Designing a small binder against a bacterial DNA N-6-adenine-methyltransferase

The surface that the binder covered on this bacterial DNA N-6-adenine-methyltransferase consisted mostly of loops, with a short stretch of helix, and mixed aromatic, aliphatic and charged side chains. Nothing here was measured in the laboratory: structures and binding effects alike were computed.

Target sequence: MNTEIMFSSKSDEWETPQQFFDKLHKEFNFQLDVCATAENAKCDKYYTKIDDGLSQSWHHWAQRCWMNPPYGRNIDKWIKKAFDESQEGATVVCLIPARTDTKYWHTYCMKAHEIRFVKGRLKFSNSKDCAPFPSAIVVFKPTLKQLKVSSY

Starting binder, 92 residues: MTKEEIKEAVKAISKKHRLFMPSILDVDVKKNAELKAIFKKIKSLYKQAIMVLEKAYEDGNMTKEQQKEYKKLAKEFNKEIKKFRKLAKKLQ

Modelled complex:
């Protein structure tokens, strides 16, 4: 089933990060989950909280990385790291809030290869409600070509 | 183990796992049932070892039983990596 069709339905408005990962994994074939726990890791290779993905090399271990970082006040550090690692040769696909009013959006996300604005809202584990913010998929690649913008 | 020692143990086993992972690119793991089984066991042992270390780190303390469990898992993890590499070399 095309994911765009599912997002146009009221019954399919909410998706989990795992559902987004599964769809994107078919497209990108991710090798490294840069921000995980042993319980929630999406790839066979992953950095845990204790590893601290911010302090690690990503491009040395993988060509294609998945990032669903903490959405707290340090999210800008994660987004900068994702961009920097892409400039070293990795493709980094990020699931992040679409906070277009932030410095990190204009400094890094606008330099991405692609931004896909997520239709509907994410549903996070242990939450009865969807996220209180819109989400985007931001694809960082080594080349700095014209940014593509789409829906997802 | 102190929190810092647990952190170093996580980084060490995590690096060993990452260094192992390219080995599956040298052989078609999907087409050899024995390699596939060993790889699955390596992934499980790694996950279990990390879970023990993460719990101890969160608690700020590693019990004697957690240390014993981690040592056993780490020993078996290393053993299975050797087993994988030996079999993979025979198939080259």

The binder met this surface with its first two helices. Each variant was built on the working design, the best found up to that point, and compared with it. Below, target residues are always labelled as such, and all others belong to the binder.

Variant 1. K7F and V10I changed two helix 1 residues that rested on target I50, while K47L changed a helix 2 residue lying against target A38. According to the prediction, this variant bound far worse than the starting design. It had no reliable placement on the target, so its contacts could not be read. Crowding around target I50 was one possible cause.

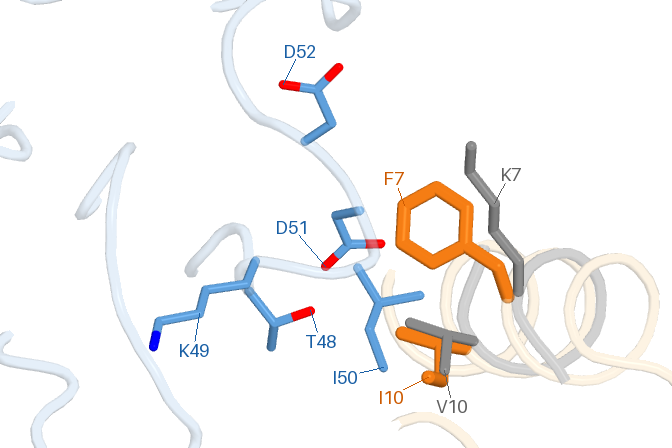
V10I and K7F near target T48, I50 and D51, with old side chains in gray, new ones in orange and target residues in blue. Only one of the repeated predictions is pictured each time, with dashes for its possible hydrogen bonds; the discussion ignores those that don't recur across predictions.

Variant 2. K7T shortened a side chain touching target I50, R18V one touching target Y47 and W61, and E54Y put a ring in place of an acid beside target T48 and I50. The computed result was a large regression. No dependable pose emerged. Threonine and valine have short reach and suit helices poorly, though no single mutation could be blamed.

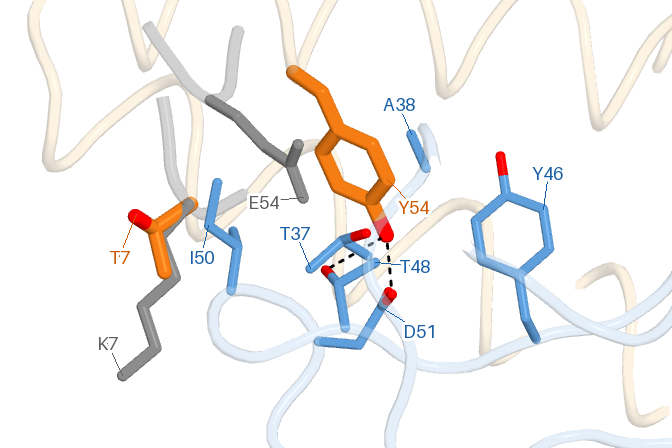
E54Y and K7T with target T37, A38, T48 and I50.

Variant 3. S14Q lengthened a serine that hydrogen-bonded to target D51, H17Q replaced a histidine that grazed target D44, and M21I altered a contact with target D44 and K45. Judged against the working design, the set conferred greatly diminished predicted binding. The model could not settle on a complex. Glutamine may have been too long to reproduce the serine's hydrogen bond.

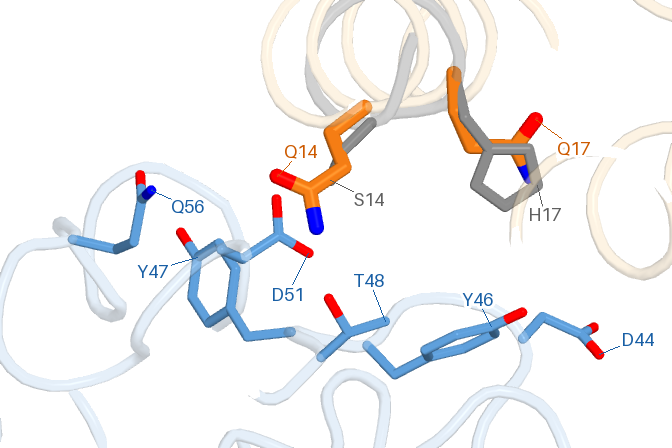
S14Q and H17Q with target D44, Y47 and D51.

Variant 4. I6V trimmed a residue with no lasting target contact, M21Y changed the one lying on target D44 and K45, and Y57F removed a hydroxyl next to target I50. When these were introduced, predicted binding improved greatly, and all three entered the working design. Y21 kept the methionine's partners, and F57 touched target M6 as well as target I50, although E54 lost touch with target T48. A broader ring at 21 or a less polar one at 57 may have helped, but their effects were not separated.

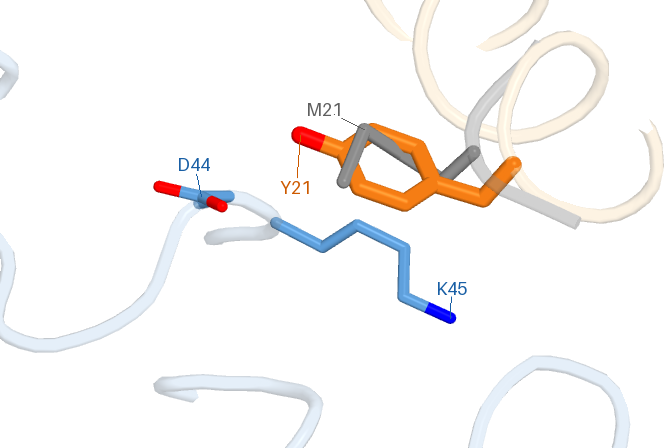
M21Y beside target D44 and K45.

Variant 5. S14N altered the hydrogen-bond partner of target D51, Y46F changed the binder tyrosine that met target Y46, and L53H replaced a leucine just brushing target I50. Our model suggested that these mutations severely hindered recognition. The binder's position was left uncertain. A larger residue at 14 or a polar ring near target I50 could have been responsible.

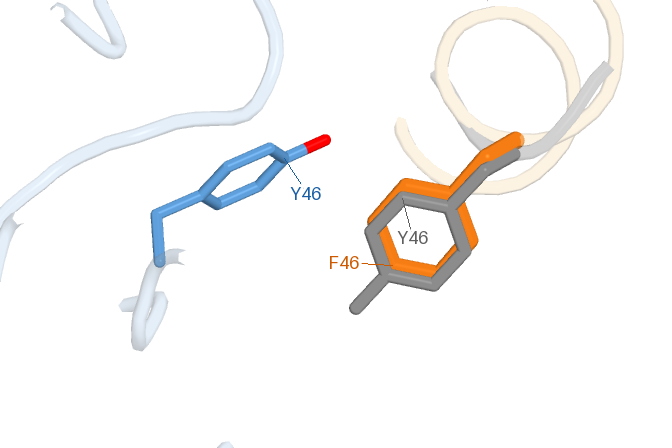
Binder Y46F beside target Y46.

Variant 6. V10I alone added a methyl group to the valine against target I50. With it present, the binder's hold was predicted to loosen sharply. No credible pose remained. Because this mutation stood alone, it suggested a tight fit with little spare room, and it might also have sufficed to explain variant 1.

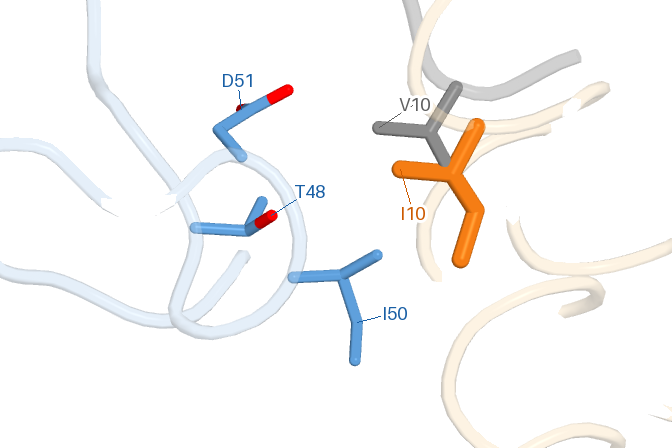
V10I with target T48, I50 and D51.

Variant 7. V10R, L53K and F57M changed three residues around target I50: V10 lay against it, L53 grazed it, and F57 touched both it and target M6. The prediction had this variant binding far worse than the working design. Its placement was unresolved. Two long, charged side chains probably suited this hydrophobic spot badly, and an aromatic ring had gone too.

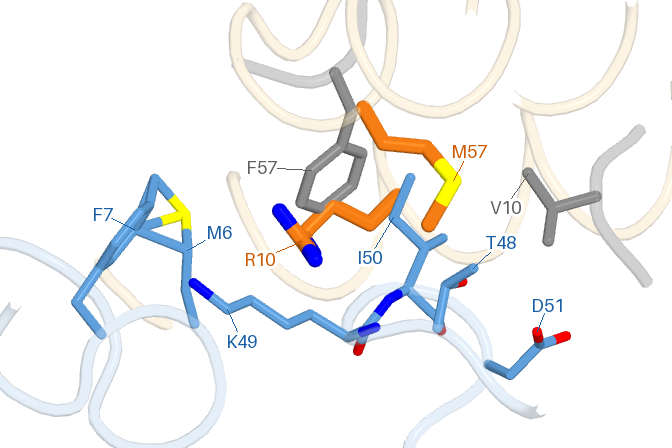
F57M and V10R with target M6, F7 and I50.

Variant 8. K7R and K43R exchanged lysines for arginines, the first touching target I50 and the second forming a salt bridge with target D44. The computed outcome was a regression. Both arginines kept the same partners, and the salt bridge survived, so the contacts did not explain the decline.

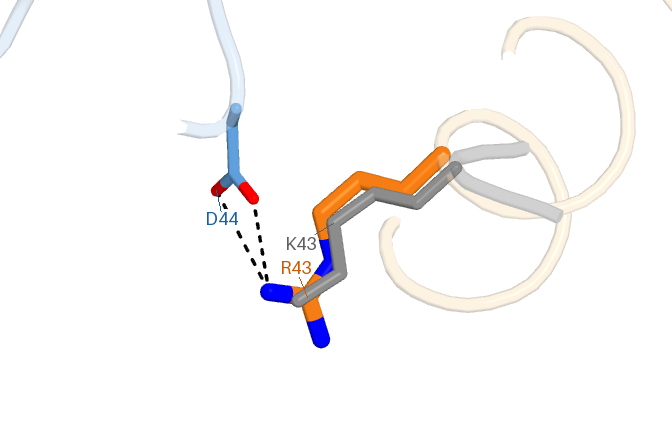
K43R beside target D44.

Variant 9. R18K made the opposite exchange, at an arginine lying on target Y47 and W61. Relative to the working design, it conferred much weaker predicted binding. The lysine still touched both rings and even added a hydrogen bond to target Q56. Arginine's flat guanidinium group may have suited the aromatic surface better than either this lysine or the valine of variant 2. An extra hydrogen bond was no guarantee of a better design.

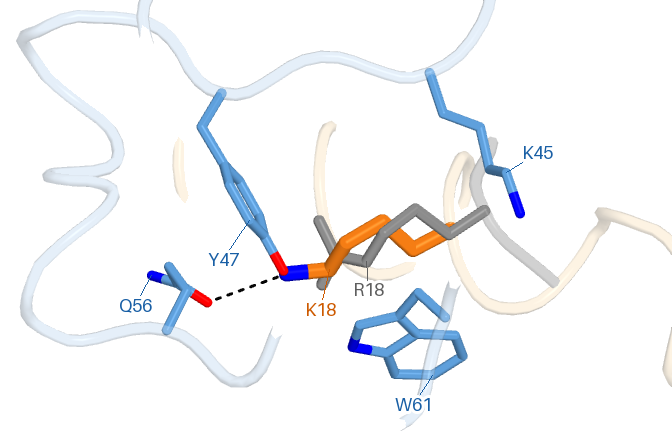
R18K with target Y47, Q56 and W61.

Variant 10. L19K put a charged residue in place of a leucine touching target W61. On its introduction, modelled binding improved, and K19 joined the working design. The contact with target W61 persisted. Lysine can lay its hydrocarbon stem on a ring while keeping its charge in water, which perhaps suited this position.

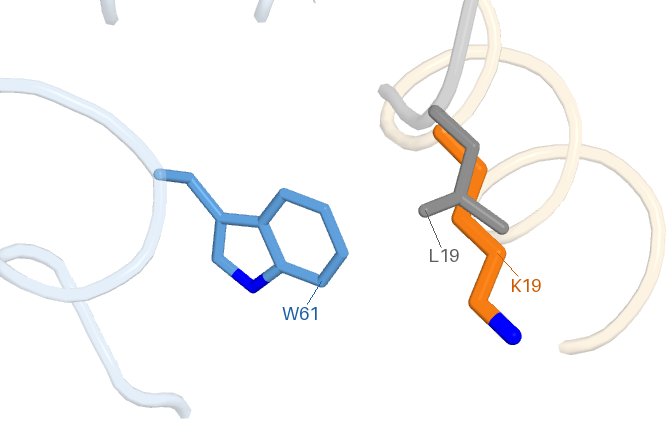
L19K beside target W61.

Variant 11. P22W and V52I enlarged two residues, neither of which had a consistent target contact. The model suggested that the pair hindered recognition. W22 only skimmed target W61, and I52 stayed away from the interface. The added bulk apparently found little to rest on, although either mutation could have caused the loss.

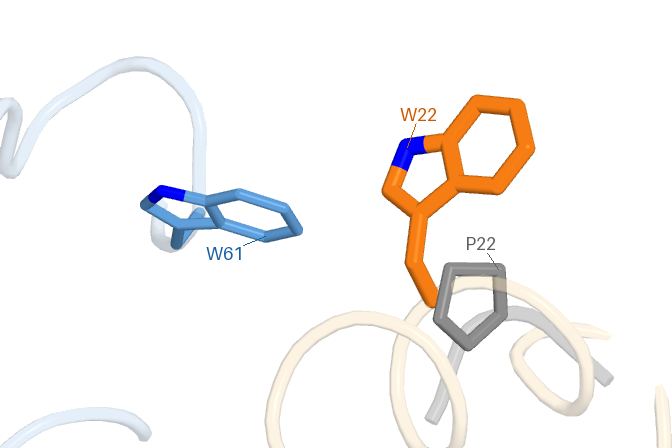
P22W near target W61.

Variant 12. V10I enlarged the valine on target I50, K19L restored leucine against target W61, and P22W replaced the proline that made no regular contact. With all three present, the hold was expected to loosen greatly. No trustworthy complex was obtained. V10I had been damaging alone, and K19L undid a gain, so little could be learned about the tryptophan.

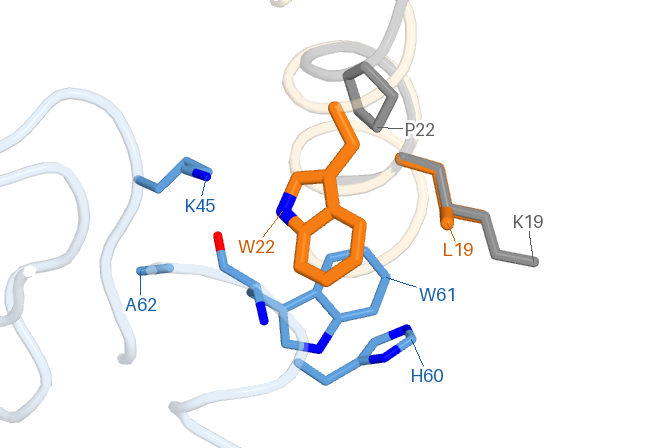
P22W and K19L with target K45, H60 and W61.

Variant 13. F20V shrank one helix 1 residue and P22W enlarged another, neither previously in steady contact with the target. According to the prediction, this variant bound better, and it became the working design. The binder shifted, and W22 now nestled against target L32, K45, Y46, Y47 and W61. K11 and S14 gained contact with target I50 as K7 lost it. S14 gave up its hydrogen bond to target D51, and R18 left target W61 for target D51. V20 stayed off the interface, but comparison with variant 11 suggested that removing the phenylalanine may have allowed the tryptophan to settle in.

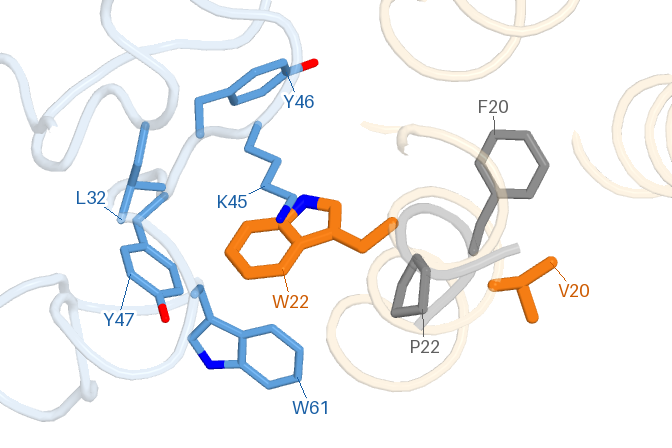
P22W and F20V with target L32, K45, Y46, Y47 and W61.

Variant 14. L25P replaced a leucine on target D44 and K45, Y46F removed the hydroxyl from the ring meeting target Y46, and L53M changed the residue grazing target I50. The computed result was essentially no change, and the mutations were not kept. F46 and M53 preserved their contacts, while P25 had no steady partner. K43 gained packing against target D44, and M51 lost target E39. These positions seemed fairly tolerant, unless gains and losses had cancelled.

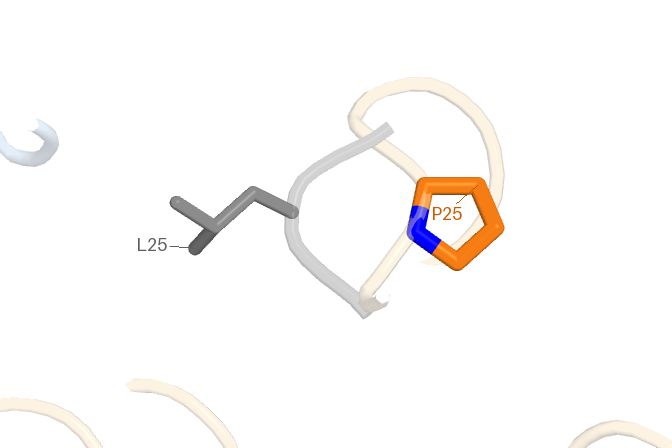
L25P, with no target residue close enough to be drawn.

Variant 15. W22Y shrank the ring set among target L32, K45, Y46, Y47 and W61, and K43E reversed the charge that paired with target D44. Judged against the working design, the pair conferred greatly diminished predicted binding. Y22 only skimmed target H60 and W61, and E43 put a negative charge near target D44. The binder shifted again, with K7, S14 and R18 regaining earlier contacts. Lost packing and charge repulsion were both plausible causes.

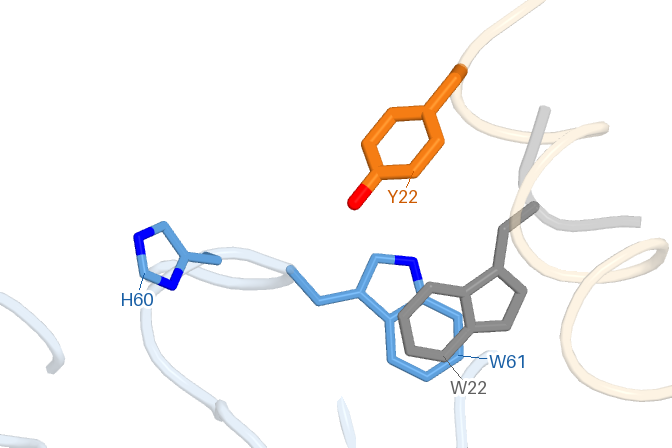
W22Y near target H60 and W61.

The best design overall was variant 13, which carried I6V, L19K, F20V, M21Y, P22W and Y57F. It was predicted to bind far better than the starting design, with a confidently modelled interface.

Final binder: MTKEEVKEAVKAISKKHRKVYWSILDVDVKKNAELKAIFKKIKSLYKQAIMVLEKAFEDGNMTKEQQKEYKKLAKEFNKEIKKFRKLAKKLQ

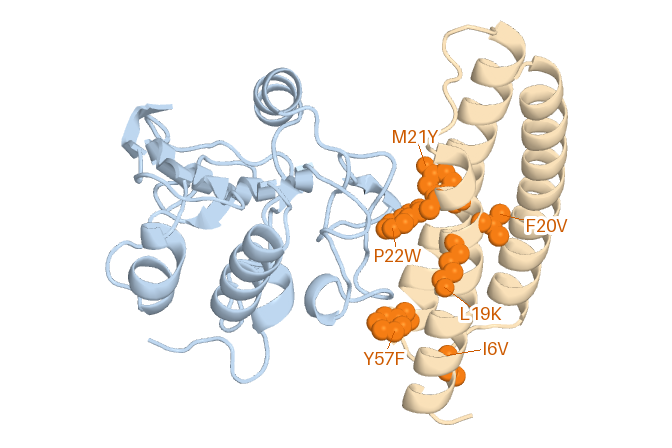
The final complex, with the target in pale blue, the binder in pale orange and side chains differing from the start as orange spheres.

Around target I50, the predictions favored a close, largely nonpolar fit from V10 and F57, flanked by K11, S14 and E54. Every variant that enlarged position 10 or 14 fared badly, though only V10I was tested alone. On the aromatic patch, they favored arginine over lysine at 18, where it finally lay on target Y47 and formed a salt bridge with target D51. They also favored lysine over leucine at 19, and tryptophan at 22 when paired with valine at 20.

At target D44, the favored arrangement had Y21 hydrogen-bonding to the backbone and K43 supplying a positive charge. Along helix 2, Y46 met target Y46, while K47, binder I50, M51 and E54 covered target A38 and E39. The predictions argued mainly against crowding target I50, replacing R18, and combining a smaller ring at 22 with an acid facing target D44.